Engineer: The target is a peptidase S1 domain-containing protein from Drosophila ananassae.

Target sequence: MTKGTVINERFLLTKAQDMSDDPNAIEVTMVDSTGSYEFLVDMVLKHPEYQAGYENDIALLRLSSPLPSTVKPICLIINPEYKKKMADLKYSFIINENNNALRKEVGRLTSDQCATRIGKPIDQNQFCVTIPLGTKYGSPGDVIGLDLNDAGKHMFVITGFASYSSNGITIVTDVVKHTEWIAESSRKY

Starting binder: MSRRPRPFPAAALIRPLGGSYRMRREVRTARDADGREREVLVAVVTDDDTGEEVEFILAVLDD

The predicted pose of the binder on its target:
Amino acid sequence: MTKGTVINERFLLTKAQDMSDDPNAIEVTMVDSTGSYEFLVDMVLKHPEYQAGYENDIALLRLSSPLPSTVKPICLIINPEYKKKMADLKYSFIINENNNALRKEVGRLTSDQCATRIGKPIDQNQFCVTIPLGTKYGSPGDVIGLDLNDAGKHMFVITGFASYSSNGITIVTDVVKHTEWIAESSRKY
Amino acid sequence: MSRRPRPFPAAALIRPLGGSYRMRREVRTARDADGREREVLVAVVTDDDTGEEVEFILAVLDD
């Protein structure tokens, strides 16, 4: 089982690896402070360049019915000017989806450092992070993001989600590099 | 001390249809970025077939 992230009322963002291609073989449970709610999936859309566990490990699930408007989706970076700024950022990201008090800094490593730690190269559409020992963060589907401040407006944006962990690091699917595919696919379908 | 839940985005659990799991909710302490302990509501989900656990922070209770 894995975690997914709500990006709008009809779509979840998740990993492609080990995801069934048959939407009828998938069950989605939304969990919040008030309860748990089951939703059906009517489409599974893996990235067209996904290769088993290595490249473009990202998928969209379309729910057969819309989520209630009380469910708040996470923000994506679509604006090209913000994407350029994100590519230049070199600091650790904080894992927090609406509350700075639960923010955890993560240590982002270079692609070469990631490759050394896991004994193989990572995909250009991946990065890796160190997460403090003794924490439960970094499970598959866990969100890595940033608080952006643009013209005084704060928003929490997803930059990646955890794919797998090995040897003290977590391999992360780079969401920023996939936002055009996400936006096109979620609008078209 | 009075505690009020803070909303989090709803967490999505994705699993194979027909699998078995169990879920419980519990209050735990968690550390924030400043190292300060906070009370949080956590959902703990266990896959009955594999024993794998996944946890969701559902709310912060420390106000």

All structures and outcomes here come from computed predictions of the interface, not from measurements.

What does F8L/P9R/R15N do?

Analyst: It gives a better predicted binder, and all three changes carry forward. Strand position 15 trades a salt bridge with target E27 for a hydrogen bond, keeping their backbone pairing. Loop residues L8 and R9 only graze the target. The binder shifts and its P16 meets target M19 and S20, but no single change can take the credit.

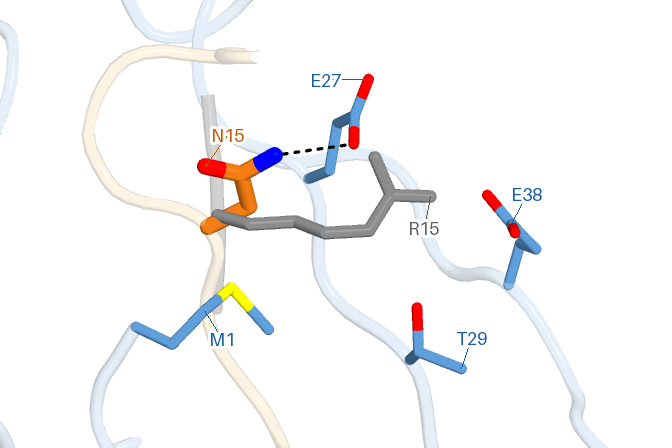
R15N near target M1, E27, T29 and E38, with the old side chain gray, the new orange and target residues blue. The close-ups each come from a single predicted structure, whose polar contacts are dashed; the text goes by what most predictions agree on, which may be fewer bonds.

Engineer: From there, what about M23N/R25Q?

Analyst: That candidate is a far poorer predicted binder. Both strand residues originally lie against target V31, and binder R25 hydrogen-bonds to the backbone of target D32. N23 has no stable contact and Q25 only faint ones, suggesting these shorter polar side chains cover the patch badly.

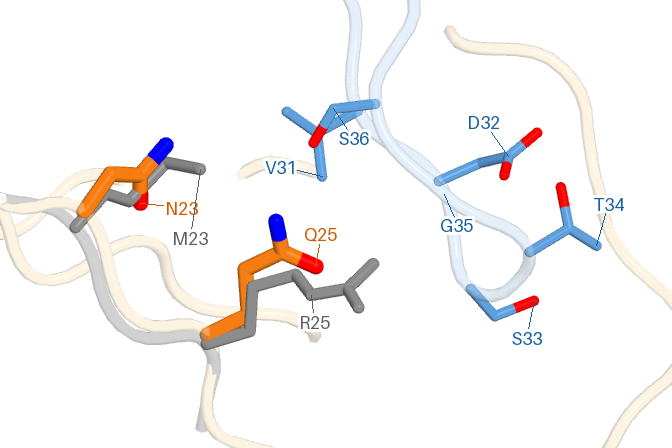
R25Q and M23N beside target V31 through S36.

Engineer: And R9A/M23R?

Analyst: The predicted binder is much poorer. A9 keeps only a glancing contact with target K72. R23 hydrogen-bonds to target T29 but gives up methionine's nonpolar contact with V31, possibly an unfavorable trade.

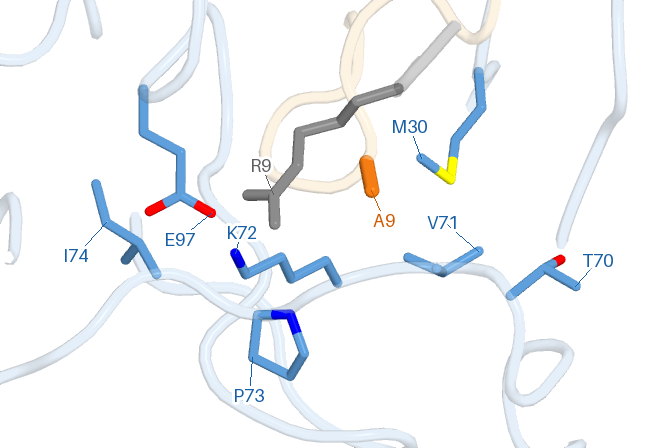
R9A near target V71, K72, P73 and E97.

Engineer: How does A10L/A11G/L61V fare?

Analyst: It is a poorer predicted binder. Binder L10 reaches target M30 and V71, G11 pairs with the backbone of target V31, and position 61 loses a faint contact with target S33. These contacts don't explain the decline, though glycine's flexibility may weaken the strand.

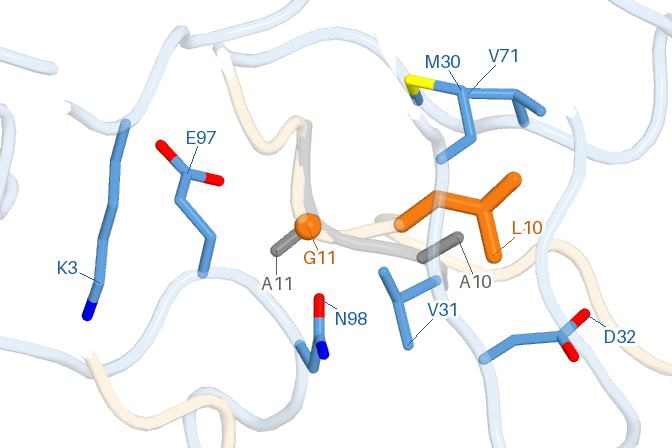
A10L and A11G near target M30, V31, D32 and V71.

Engineer: What happens with G18L/R31L/D32L?

Analyst: A far poorer predicted binder results, with no reliable placement on the target. Beforehand, binder G18 and D32 hydrogen-bond to the backbones of target A25 and R103 respectively, while binder R31 skims the surface. Leucine may restrict the loop at 18, and its side chain cannot replace aspartate's hydrogen bond at 32.

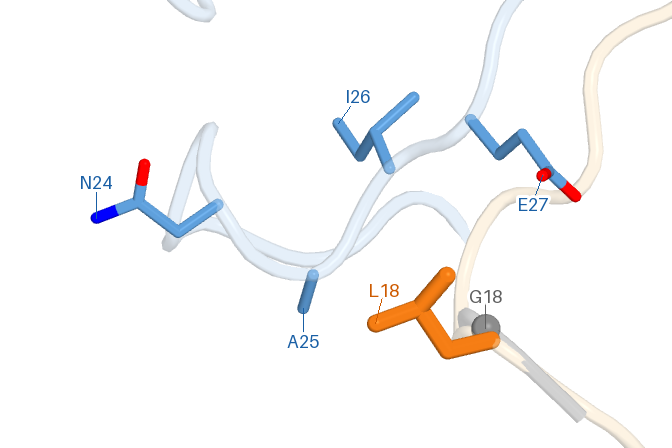
G18L beside target N24, A25, I26 and E27.

Engineer: What about R25H/E55Y?

Analyst: This is a much poorer predicted binder whose position is uncertain. Histidine may fall short of the target D32 backbone that arginine reaches. Tyrosine at strand position 55 also removes a negative charge beside target K136.

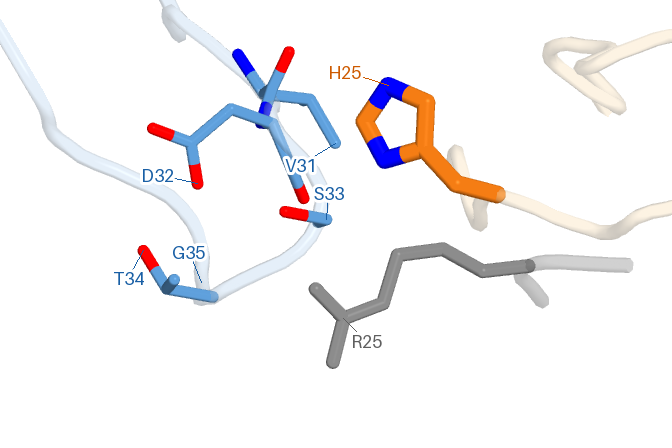
R25H, overlaid on the earlier design's pose, near target V31 through G35.

Engineer: And A11M/R25Q?

Analyst: The pair makes a poorer predicted binder. M11 gains a backbone hydrogen bond with target V31, but Q25 loses arginine's bond to target D32 and its close fit against V31 and G35. That loss plausibly outweighs the gain.

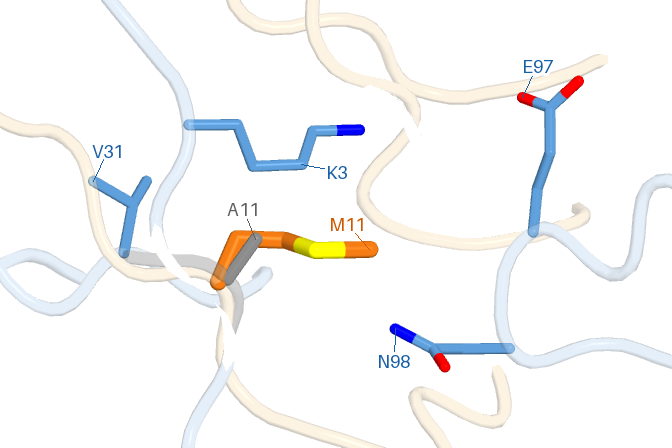
A11M near target K3, V31, E97 and N98.

Engineer: How does L13T/Y21W compare?

Analyst: It is far poorer as a predicted binder, and no dependable arrangement emerges. In the best design so far, L13 pairs with the backbone of target T29, and binder Y21 rests against target M1. Shrinking one strand side chain while enlarging the other may spoil that fit.

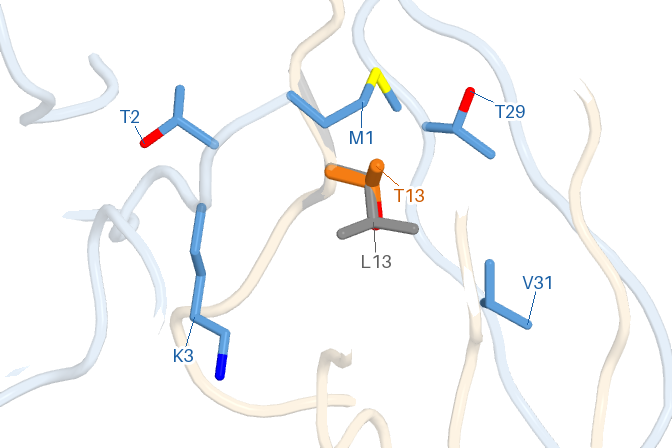
L13T near target M1, T29 and V31.

Engineer: What comes of R9S/L17I/G18V?

Analyst: These loop changes yield a much poorer predicted binder. V18 keeps the backbone bond to target A25 and adds contact with E27, but I17 loosens against target D18 and S20, and S9 makes only weak contacts. Two adjacent beta-branched residues may strain the loop.

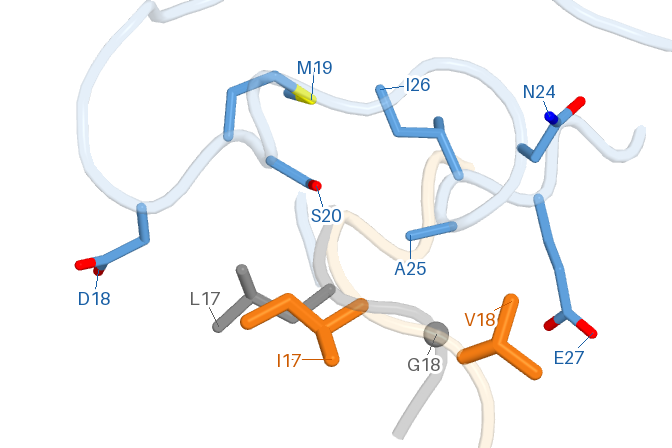
G18V and L17I near target D18, S20, A25 and E27.

Engineer: And V40I/V45W/I57Y?

Analyst: The candidate is a far poorer predicted binder. I40 sits more firmly against target L102, and W45 still meets target M1. Y57 keeps its backbone bond to target K3 but leaves I95 and Y137 for K136. Hydrogen bonds to target R103 also disappear, so the added bulk may displace these strands.

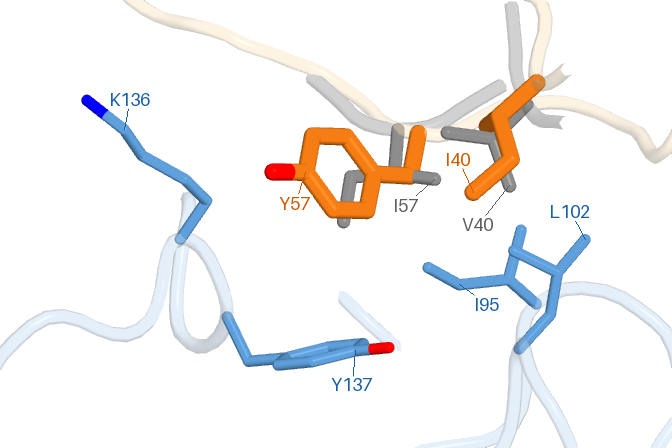
I57Y and V40I near target I95, L102, K136 and Y137.

Engineer: What does A12I/L17R do?

Analyst: It produces a better predicted binder, and both changes stay. Strand residue I12 retains alanine's contacts with target G4 and L12 and extends to M30, apparently filling hydrophobic space. Loop residue R17 adds a hydrogen bond to the backbone of target D18, which leucine's side chain cannot make. Either change could be responsible.

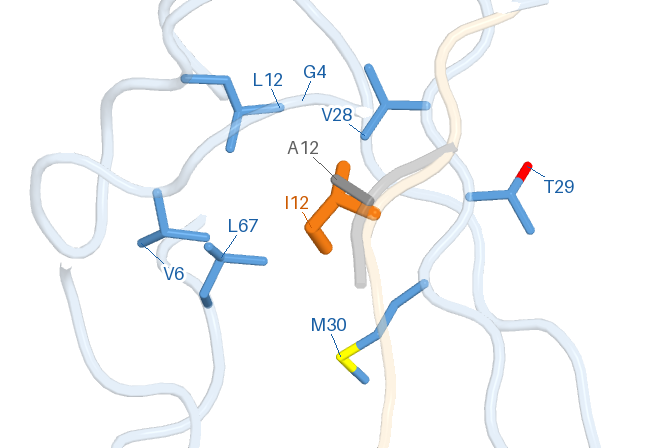
A12I among target G4, V6, L12 and M30.

Engineer: On that design, how about I14T/I57E?

Analyst: The predicted binder is much poorer, with no trustworthy placement. Binder I14 had nestled among target G4, T14, M19 and L61, and binder I57 against target I95 and Y137. Polar replacements probably suit these largely nonpolar sites badly.

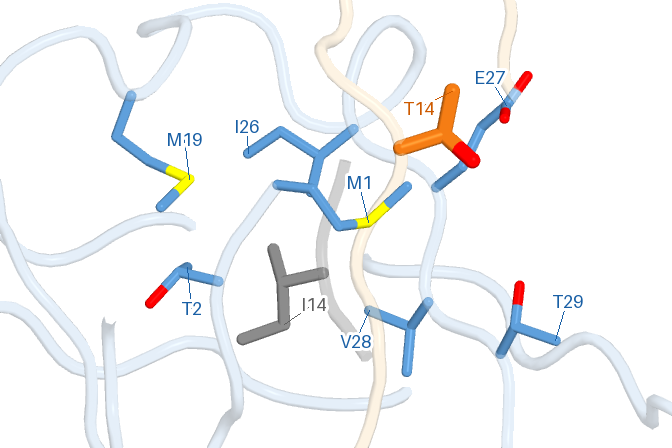
I14T, overlaid on the earlier design's pose, near target T2, M19, I26 and V28.

Engineer: And R9V/I14S/N15R?

Analyst: That gives a far poorer predicted binder without a settled position. Binder R9 had only light contacts here, and N15 hydrogen-bonded to target E27. Serine removes the hydrophobic bulk at 14, a plausible cause, though the other changes may contribute.

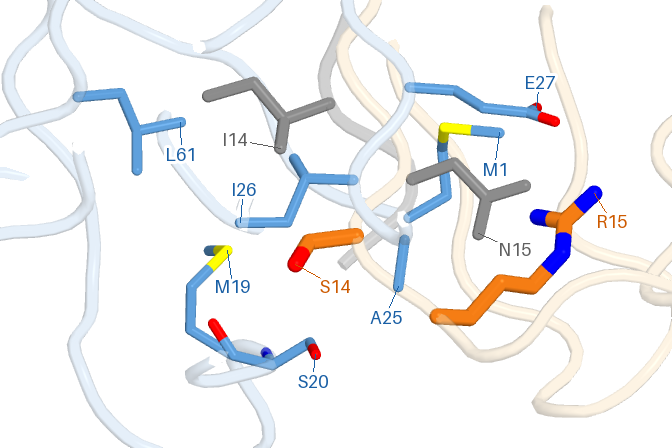
I14S and N15R near target M1, M19, E27 and L61.

Engineer: What about R38Y/L58N?

Analyst: It comes out a much poorer predicted binder. Strand position 38 moves from target L102 to A101, bonding to its backbone, while N58 barely reaches target V31, which leucine had covered. Losing that nonpolar contact, along with binder A33's backbone bond to target R103, may be the cost.

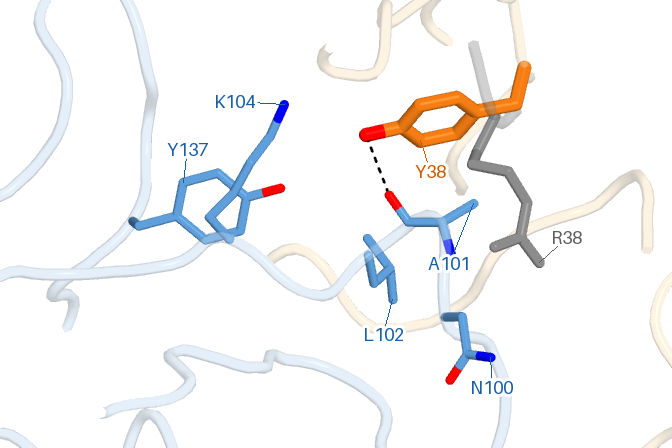
R38Y near target N100, A101 and L102.

Engineer: How does A10P/V54L fare?

Analyst: It is a better predicted binder and becomes the best design so far. Loop position 10 moves from target D32 to the nonpolar M30 and V71. Strand position 54, formerly just brushing target S139 and P140, now lies against M1, T2 and K3. Leucine at 10 also reached M30 and V71 in a poorer candidate, so proline's rigidity or binder L54 may matter more than those contacts.

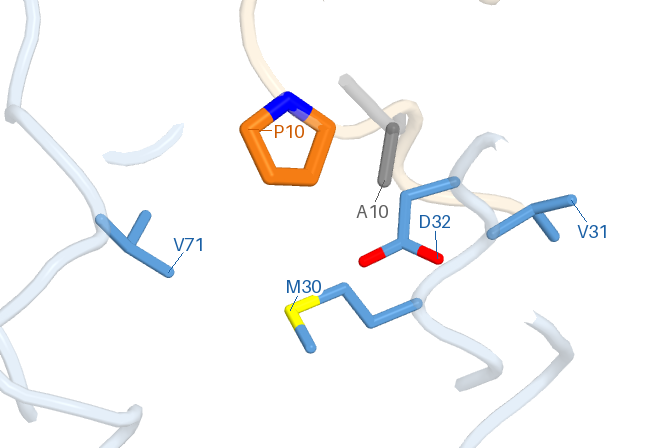
A10P near target M30, V31, D32 and V71.

Engineer: And R9P/I12A/N15R?

Analyst: Restoring those starting residues makes a poorer predicted binder. By now, binder R9 forms a salt bridge with target E97 and hydrogen bonds to the backbones of K72 and P73, and proline loses them all. A12 no longer reaches target V6. R15 regains its salt bridge with target E27, which apparently does not compensate.

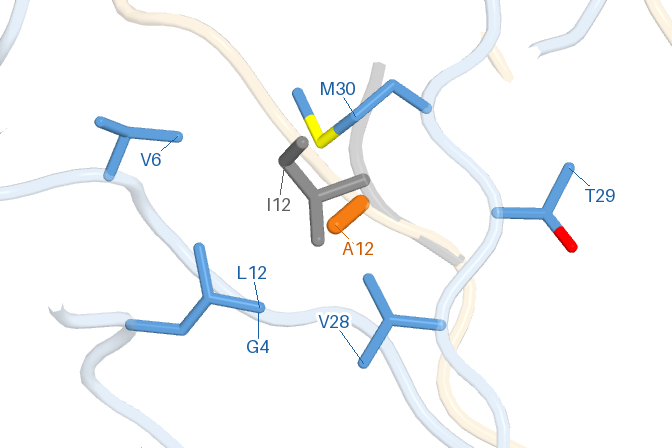
I12A among target G4, V6, L12 and M30.

Engineer: Which design is best overall?

Analyst: The one carrying F8L/P9R/A10P/A12I/R15N/L17R/V54L. It is a far better predicted binder than the start, with a confidently modelled interface.

Final sequence: MSRRPRPLRPAILINPRGGSYRMRREVRTARDADGREREVLVAVVTDDDTGEELEFILAVLDD

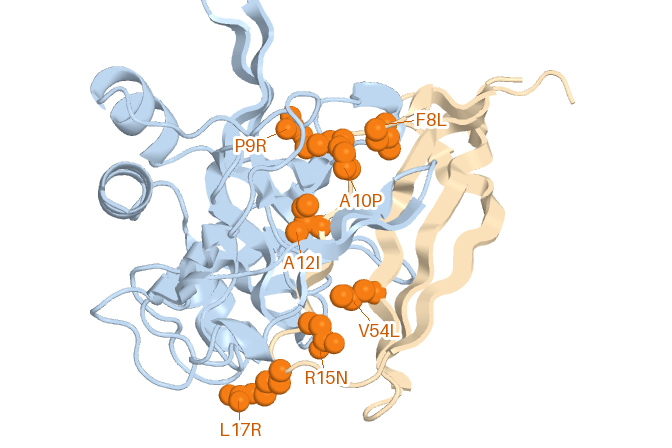
The final complex, with the target pale blue, the binder pale orange and side chains differing from the start as orange spheres.

Engineer: So what does this target want from a binder?

Analyst: The predictions favor a binder strand at 11 to 15 whose backbone pairs with target T2 and G4 on one side and E27, T29 and V31 on the other. Isoleucines at 12 and 14 supply hydrophobic bulk toward target V6, L12, M30, M19 and L61. Asparagine serves at 15, where a salt bridge appears unnecessary.

Around that strand, they favor arginines at 9, 17 and 25 for hydrogen bonds to the target backbone, and glutamate at 55 beside target K136. Nonpolar binder residues complete the fit: P10 against target M30 and V71, M23 and L58 against target V31, and L54 along the target's first residues.

They disfavor candidates with polar replacements at 14, 23 or 58, shorter side chains at 25, bulk in place of G18, or tyrosine or glutamate in place of I57. Every candidate combines changes, so each preference for a single position remains an inference.